# Shaping a nanobody against a HicB family antitoxin

The target is a bacterial HicB family antitoxin, from a toxin-antitoxin system.

Target sequence: MKRSELKVKAARYTKIVEWSDEDGCFVGSAPPLIGECCHGKDEAKVYAALCRIVEEWIEILERDGSKLPEPLAGKKFSGKFVLRVEPALHRRLAAKALAAGESLNSFCVKTLCKA

Starting nanobody, numbered sequentially rather than by an antibody scheme: AVQLQASGGGFVQPGGSLRLSCAASGFISDYSVIGWFRQAPGKEREFVSAINLGDGSTYYADSVKGRFTISRDNSKNTVYLQMNSLRAEDTATYYCARAYNPPPRGAYYEENYFVWGQGTQVTVSS

Predicted starting complex, target first:
Amino acid sequence: MKRSELKVKAARYTKIVEWSDEDGCFVGSAPPLIGECCHGKDEAKVYAALCRIVEEWIEILERDGSKLPEPLAGKKFSGKFVLRVEPALHRRLAAKALAAGESLNSFCVKTLCKA
Amino acid sequence: AVQLQASGGGFVQPGGSLRLSCAASGFISDYSVIGWFRQAPGKEREFVSAINLGDGSTYYADSVKGRFTISRDNSKNTVYLQMNSLRAEDTATYYCARAYNPPPRGAYYEENYFVWGQGTQVTVSS
Repeated sequence: MKRSELKVKAARYTKIVEWSDEDGCFVGSAPPLIGECCHGKDEAKVYAALCRIVEEWIEILERDGSKLPEPLAGKKFSGKFVLRVEPALHRRLAAKALAAGESLNSFCVKTLCKA
Repeated sequence: AVQLQASGGGFVQPGGSLRLSCAASGFISDYSVIGWFRQAPGKEREFVSAINLGDGSTYYADSVKGRFTISRDNSKNTVYLQMNSLRAEDTATYYCARAYNPPPRGAYYEENYFVWGQGTQVTVSS
């Protein structure tokens, strides 16, 4: 794989560098591609290491013929999905939507927008 | 790319010893953690031990501390798990795996390991 193609593929994965109180350091990951894979006290150095690791892992997966996990960047979303909830929650949401004078879908969308 | 090959399993009596090997093909850098996990029939896979190839740090599950020792050879391409004082509850398929450089606590979590070797069976019975 050409280096430029590799960098474009790597760019599509969200890279997360977060402080961990438990570990006392920054921890880097790129889900769903790879979990916690680097750490340190210097946030910028952790991010640089994360970028290198993501590229290396993509190369390994493609060389082995494994499918890359779907990144979120550039993915088309229809706006439709199935959410399965417990019957009690379904009943409670339906009651709240009715009290608000809204469809169940409209009520749920408003509630989810606050997430 | 790195491929892992676990070997050294077998049948052994309680109190006996085995040494498992995890051989890697390709390059293993100093930012690799090699871990051992095991799975008994009907149970979830559990952490056994890990070694950070960069700084030499070792990690052990409480259930194996004092009985198991993880190490690597001079070539740095093979990681060993020396298992002493084996018990029936150590019976499982043992897997080796590779992570990059998670924080020390992260070495215990299987979701941080992205390359997995084939398992080797260890059976401890009277």

All structures and binding effects here are computed predictions, not experimental findings.

## The CDR3 and CDR1 loops

Problem: What happens to binding when the nanobody carries Pro102 to Leu, in CDR3?

Solution: Predicted binding deteriorates. Proline rests against target Glu36 while its backbone hydrogen-bonds to target His39. With leucine, no reliable bound arrangement emerges, perhaps because the rigid proline ring helps shape the loop. Pro102 stays.

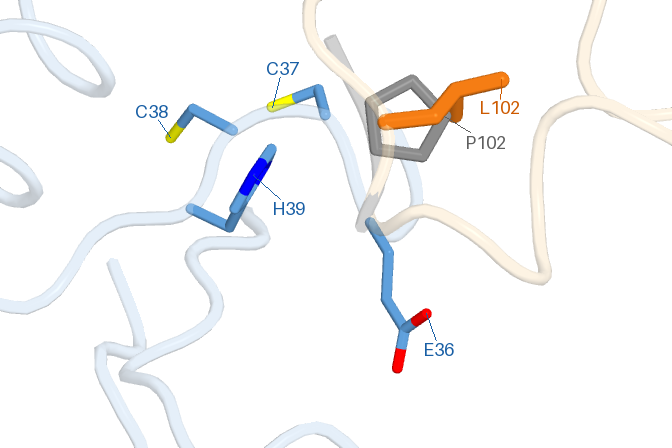
Pro102 to Leu, with the old side chain gray, the new one orange, and target Glu36, Cys37, Cys38 and His39 blue. Here and below, any dashes link polar atoms that lie close in one sampled model; the text counts only contacts that most of the models share.

Problem: Would Ile28 to Asp, in CDR1, be expected to raise or lower binding?

Solution: Raise it, most likely, and by a lot. Neither residue touches the target consistently here, and binder Tyr31 loses its hydrogen bond to target Glu56, so the contacts do not explain the gain. This becomes the best design so far.

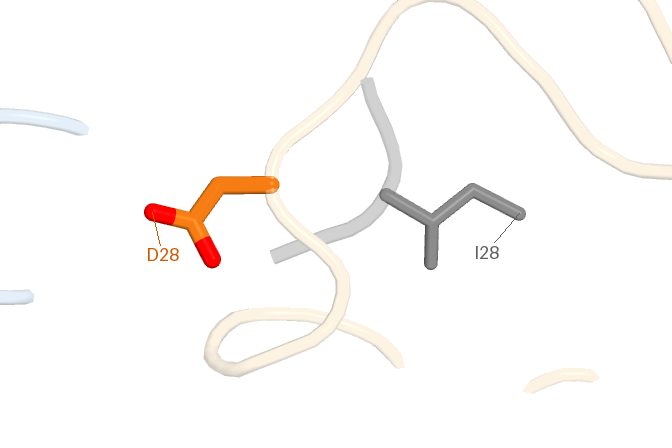
Ile28 to Asp, with the old binder overlaid on the new pose and no target residue close enough to draw.

Problem: With Asp28 in place, is Pro102 to Leu an upgrade or a downgrade?

Solution: A large predicted downgrade. Leucine keeps the backbone hydrogen bond to target His39, but neighboring Pro103 comes away from target Asp23. This again suggests a role in loop shape for Pro102, which stays.

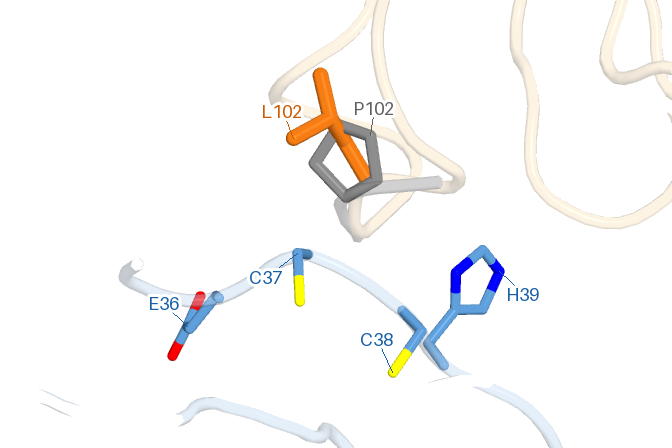
Pro102 to Leu beside target Glu36, Cys37, Cys38 and His39.

Problem: Is Tyr100 to Arg, in CDR3, an upgrade over the best design so far?

Solution: No, it is predicted to be a severe downgrade. Tyrosine nestles among target Ile34, Cys37, Ile53, Glu56 and Trp57, and hydrogen-bonds to Glu56. The arginine design cannot be placed with confidence. A charged side chain probably suits this largely hydrophobic patch poorly, and Tyr100 remains.

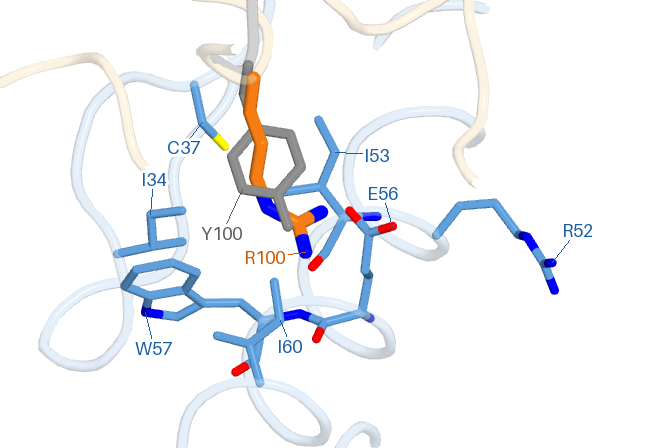
Tyr100 to Arg, overlaid on the earlier pose, among target Ile34, Cys37, Ile53, Glu56 and Trp57.

Problem: What happens to binding with Pro104 to Met, further along CDR3?

Solution: Predicted binding stays level. Proline lies against target His39, whereas methionine reaches the target loop at Glu22 and Asp23. Binder Pro103 takes over the His39 contact, but binder Arg105 loses its salt bridge to Glu22, and binder Asn101 its backbone bond to target Cys38. Gains and losses seem to cancel, and the mutation is not kept.

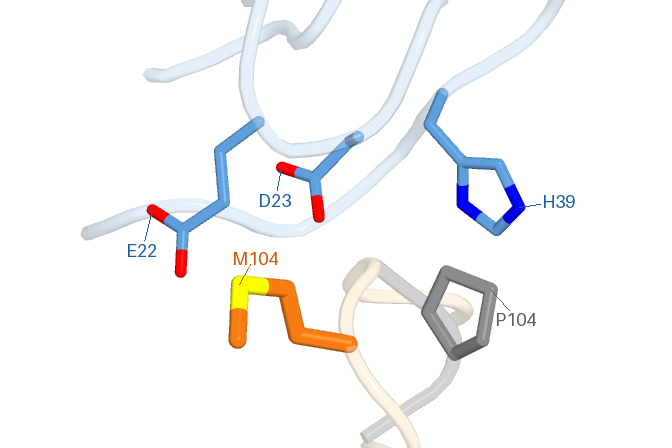
Pro104 to Met near target Glu22, Asp23 and His39.

## CDR1 and the target helix

Problem: Would Tyr31 to Phe be expected to raise or lower binding?

Solution: Neither; it would likely leave binding unchanged. Tyrosine lies across Ala49, Arg52 and Ile53 of the target helix, and phenylalanine still meets Arg52 and Ile53. The hydroxyl appears to add little. The best design so far keeps Tyr31.

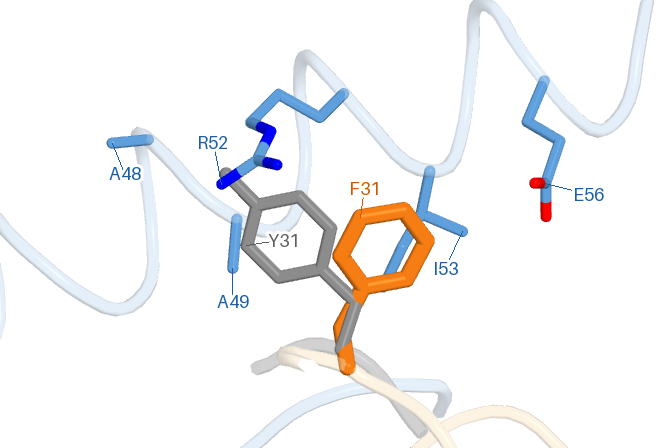
Tyr31 to Phe facing target Ala49, Arg52, Ile53 and Glu56.

Problem: Is Phe27 to Asn an upgrade or a downgrade?

Solution: A predicted downgrade. Phenylalanine only grazes target Glu56, and asparagine makes no lasting contact. Despite some new packing elsewhere, binder Arg98 loses its salt bridge to Glu56, while binder Tyr31 and Tyr100 part from target Arg52 and Trp57, respectively. The ring may help position these other side chains, and it stays.

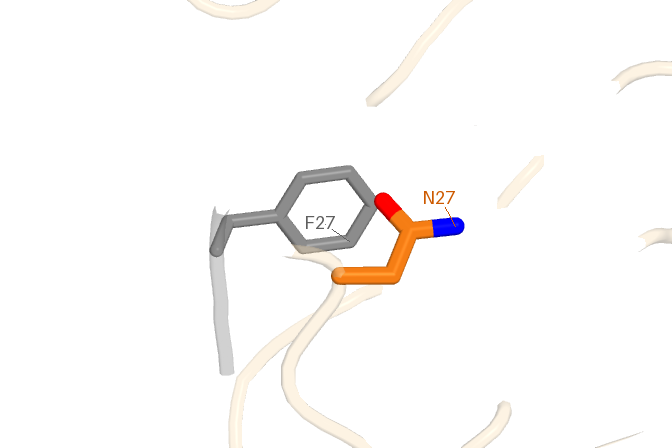
Phe27 to Asn, with the old binder overlaid on the new pose and no target residue within drawing range.

Problem: Is Tyr31 to Ile an upgrade over the best design so far?

Solution: Yes, it is a predicted upgrade. Like tyrosine, isoleucine touches target Ala49, Arg52 and Ile53. Binder Asp30 now forms a salt bridge with Arg52, and binder Asn101 pairs with the backbone of target His39. A compact, branched side chain may let both loops settle more snugly. Ile31 is carried forward with Asp28.

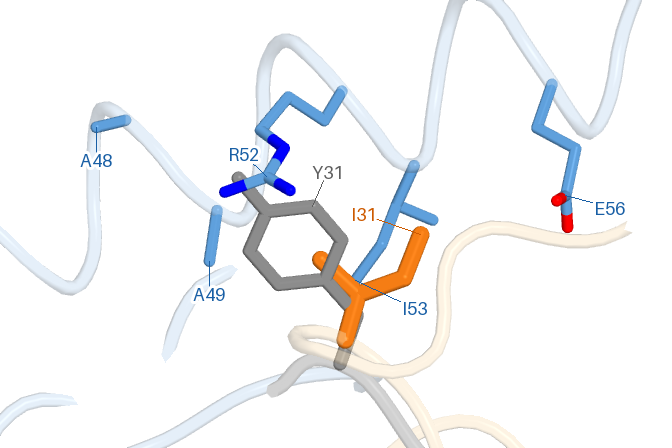
Tyr31 to Ile facing target Ala49, Arg52, Ile53 and Glu56.

## Across the target strand and helix

Problem: What happens to binding when CDR3 carries Asn101 to Pro?

Solution: Binding is expected to deteriorate. The asparagine's backbone pairs with the backbone of target Cys37, Cys38 and His39. Proline keeps only the Cys38 pairing and a separate hydrogen bond to His39. It has no backbone NH to donate, which probably makes it a poor partner for this strand. Asn101 stays.

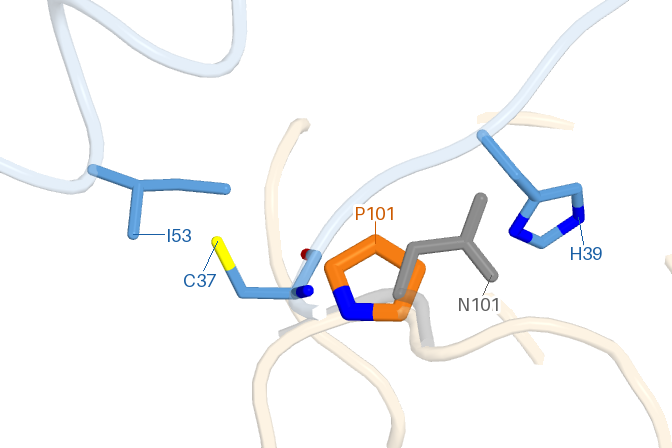
Asn101 to Pro near target Cys37, His39 and Ile53.

Problem: Would Phe27 to Tyr, in CDR1, be expected to raise or lower binding?

Solution: Neither; predicted binding is about the same. Either ring just brushes target Glu56, while CDR3 trades some backbone hydrogen bonds for packing. This fits the idea that an aromatic ring here mainly supports its neighbors. Phe27 is retained.

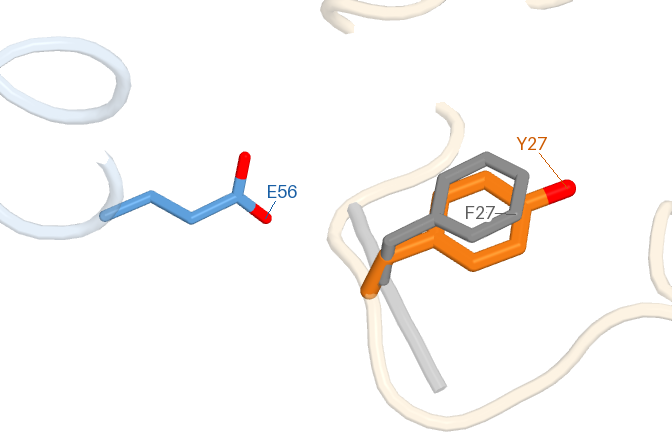
Phe27 to Tyr beside target Glu56.

Problem: Is Tyr100 to Gly an upgrade or a downgrade?

Solution: A steep downgrade, as modelled. Tyrosine fills the hydrophobic patch and hydrogen-bonds to target Glu56, whereas glycine hardly reaches target Cys37 and Ile53. The nanobody shifts, and its Ile31 loses target Ala49 and Arg52. Tyr100 looks like an anchor and is kept.

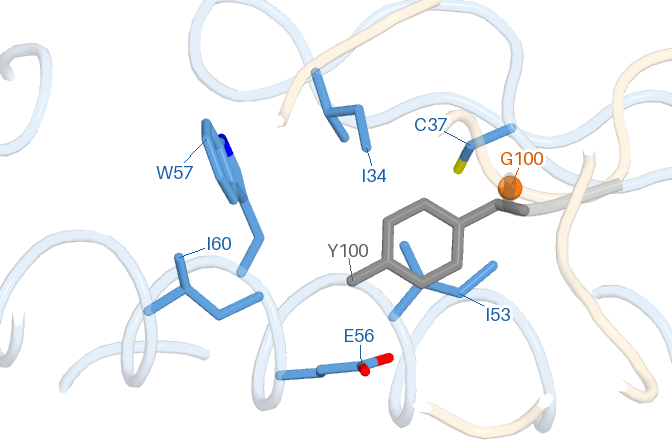
Tyr100 to Gly among target Ile34, Cys37, Ile53, Glu56 and Trp57.

Problem: Is Arg98 to Asn, at the base of CDR3, an upgrade?

Solution: No, a large downgrade is predicted. Arginine forms a salt bridge with target Glu56, while the shorter, neutral asparagine finds no stable partner. The nanobody moves, and its Asp28 and Asp30 lose their salt bridges to target Arg52. Arg98 probably helps hold the binder in register on the helix, and it stays.

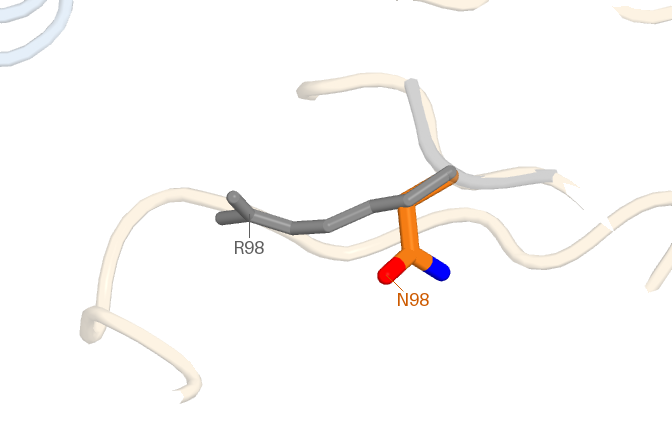
Arg98 to Asn, with the old binder overlaid on the new pose and no target residue near enough to show.

Problem: What happens to binding with Ile31 to Trp, in CDR1?

Solution: Predicted binding deteriorates. Tryptophan keeps target Ile53 and reaches target Glu56, but gives up isoleucine's contacts with Ala49 and Arg52 on that helix. Binder Asp30 also loses its salt bridge. The double ring is probably too bulky here, and Ile31 remains.

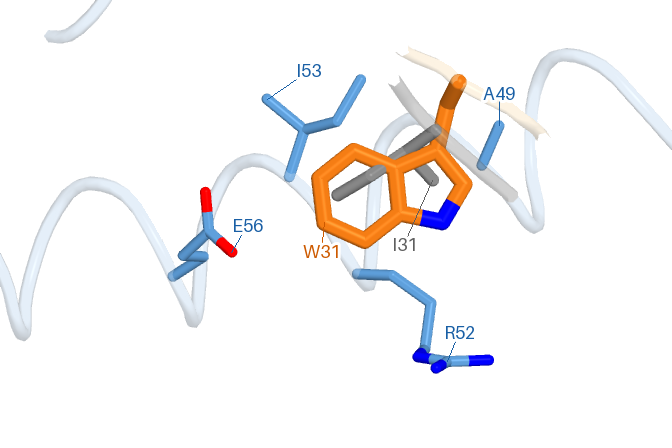
Ile31 to Trp facing target Ala49, Arg52, Ile53 and Glu56.

Problem: Would Tyr100 to Phe be expected to raise or lower binding?

Solution: Neither, most likely. Phenylalanine lacks the hydrogen bond to target Glu56 but sits against the same target residues as tyrosine. Set beside the arginine and glycine designs, this suggests that the ring matters much more than the hydroxyl. Tyr100 stays.

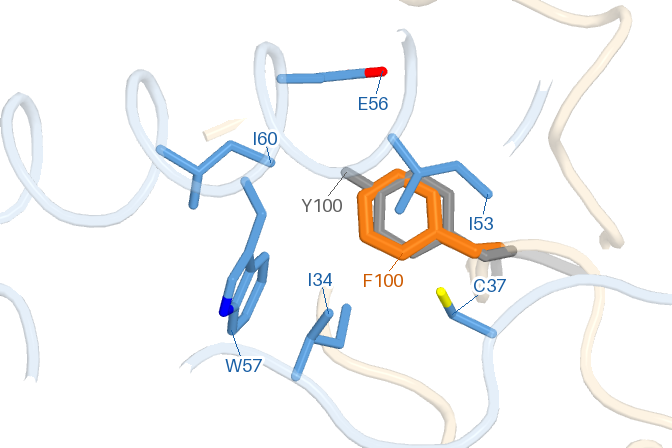
Tyr100 to Phe among target Ile34, Cys37, Ile53, Glu56 and Trp57.

## The rim and core of the interface

Problem: Is Gly106 to Leu, in CDR3, an upgrade or a downgrade?

Solution: A predicted upgrade. Glycine has no consistent contact, whereas leucine leans on target Glu36 in place of binder Pro103. Next door, binder Arg105 gains a salt bridge to target Asp23. Leucine may cover the nonpolar stem of the glutamate and steady the loop. It joins Asp28 and Ile31 in the best design so far.

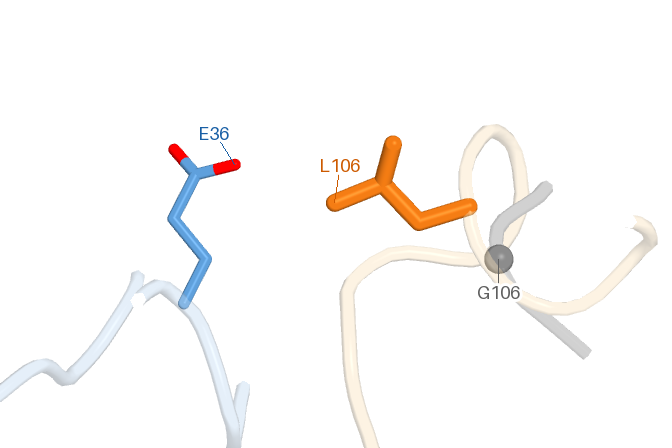
Gly106 to Leu beside target Glu36.

Problem: Is Asn101 to Leu an upgrade over the best design so far?

Solution: No, it is predicted to be a sideways move. Leucine keeps the backbone pairing with target Cys37 and Cys38 and adds packing against Cys38, though the pairing with target His39 lapses. Given the proline result, an ordinary backbone seems to matter more here than the side chain. Asn101 is retained.

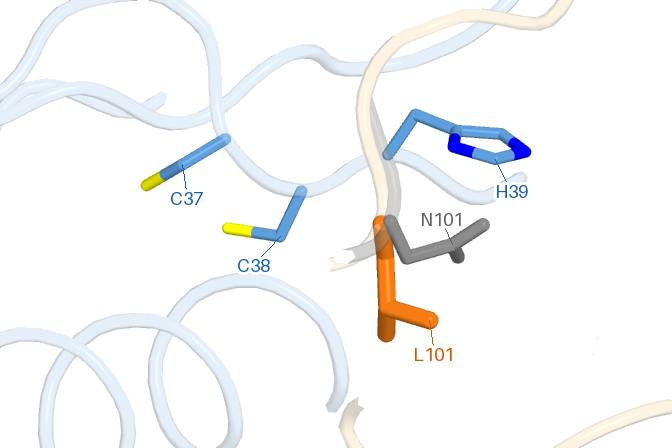
Asn101 to Leu along target Cys37, Cys38 and His39.

Problem: What happens to binding when CDR1 carries Asp30 to Glu?

Solution: Binding is expected to stay level. In the best design so far, aspartate only skims target Arg52, and the longer glutamate rests against it. The charge is unchanged, and the extra reach apparently adds little. Asp30 stays.

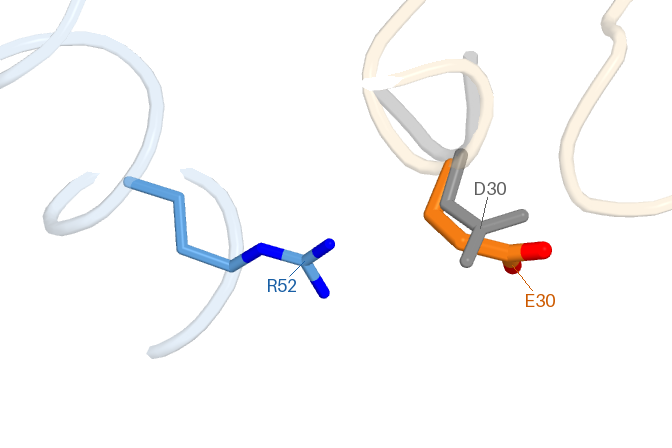
Asp30 to Glu beside target Arg52.

Problem: With Leu106 in place, would Tyr100 to Phe raise or lower binding?

Solution: Neither; predicted binding is about unchanged. The hydrogen bond to target Glu56 goes, but the ring keeps all its packing partners, again suggesting that the hydroxyl is dispensable. The mutation is not carried forward.

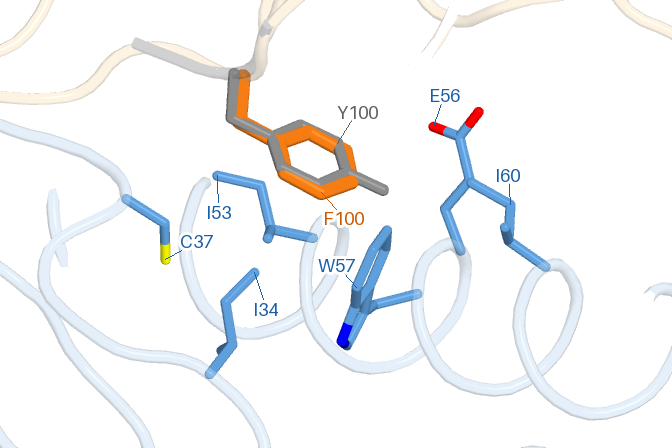
Tyr100 to Phe with target Ile34, Cys37, Ile53, Glu56, Trp57 and Ile60.

## The whole interface

The best design overall carries Ile28 to Asp, Tyr31 to Ile and Gly106 to Leu. It is predicted to bind far better than the start, and its interface is modelled with confidence.

Final sequence: AVQLQASGGGFVQPGGSLRLSCAASGFDSDISVIGWFRQAPGKEREFVSAINLGDGSTYYADSVKGRFTISRDNSKNTVYLQMNSLRAEDTATYYCARAYNPPPRLAYYEENYFVWGQGTQVTVSS

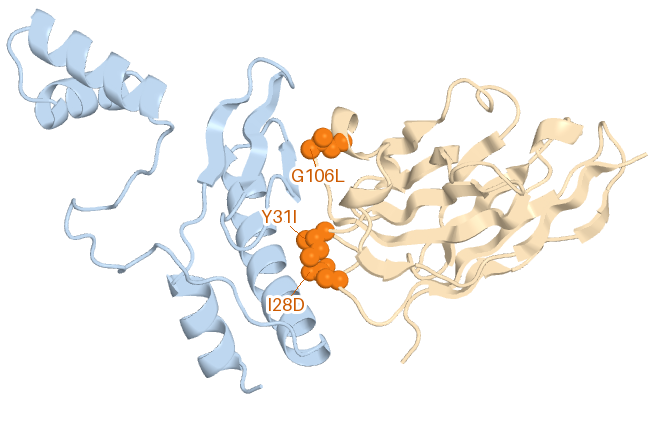
The final complex, with the target pale blue, the binder pale orange and the side chains that differ from the start as orange spheres.

Along the target helix, the predictions favor an aromatic ring at binder position 100, tyrosine or phenylalanine, on the patch around target Ile53 and Trp57, with binder Arg98 paired to target Glu56. In CDR1 they favor a compact hydrophobic isoleucine at 31, an aromatic residue at 27 and aspartate at 28. That aspartate forms a salt bridge with target Arg52 in the final model, although its benefit first appears without that contact.

Along the target strand, they favor a backbone free to hydrogen-bond at binder position 101, followed by proline at 102. Beyond these, binder Arg105 meets the acidic target residues Glu22, Asp23 and Glu36, and leucine is preferred to glycine at 106. Binder positions 30 and 104 tolerate glutamate and methionine, respectively.

In the binder, the predictions argue against losing the ring at 100 or 27, replacing Arg98 with a short neutral residue, and placing tryptophan at 31, proline at 101 or leucine at 102.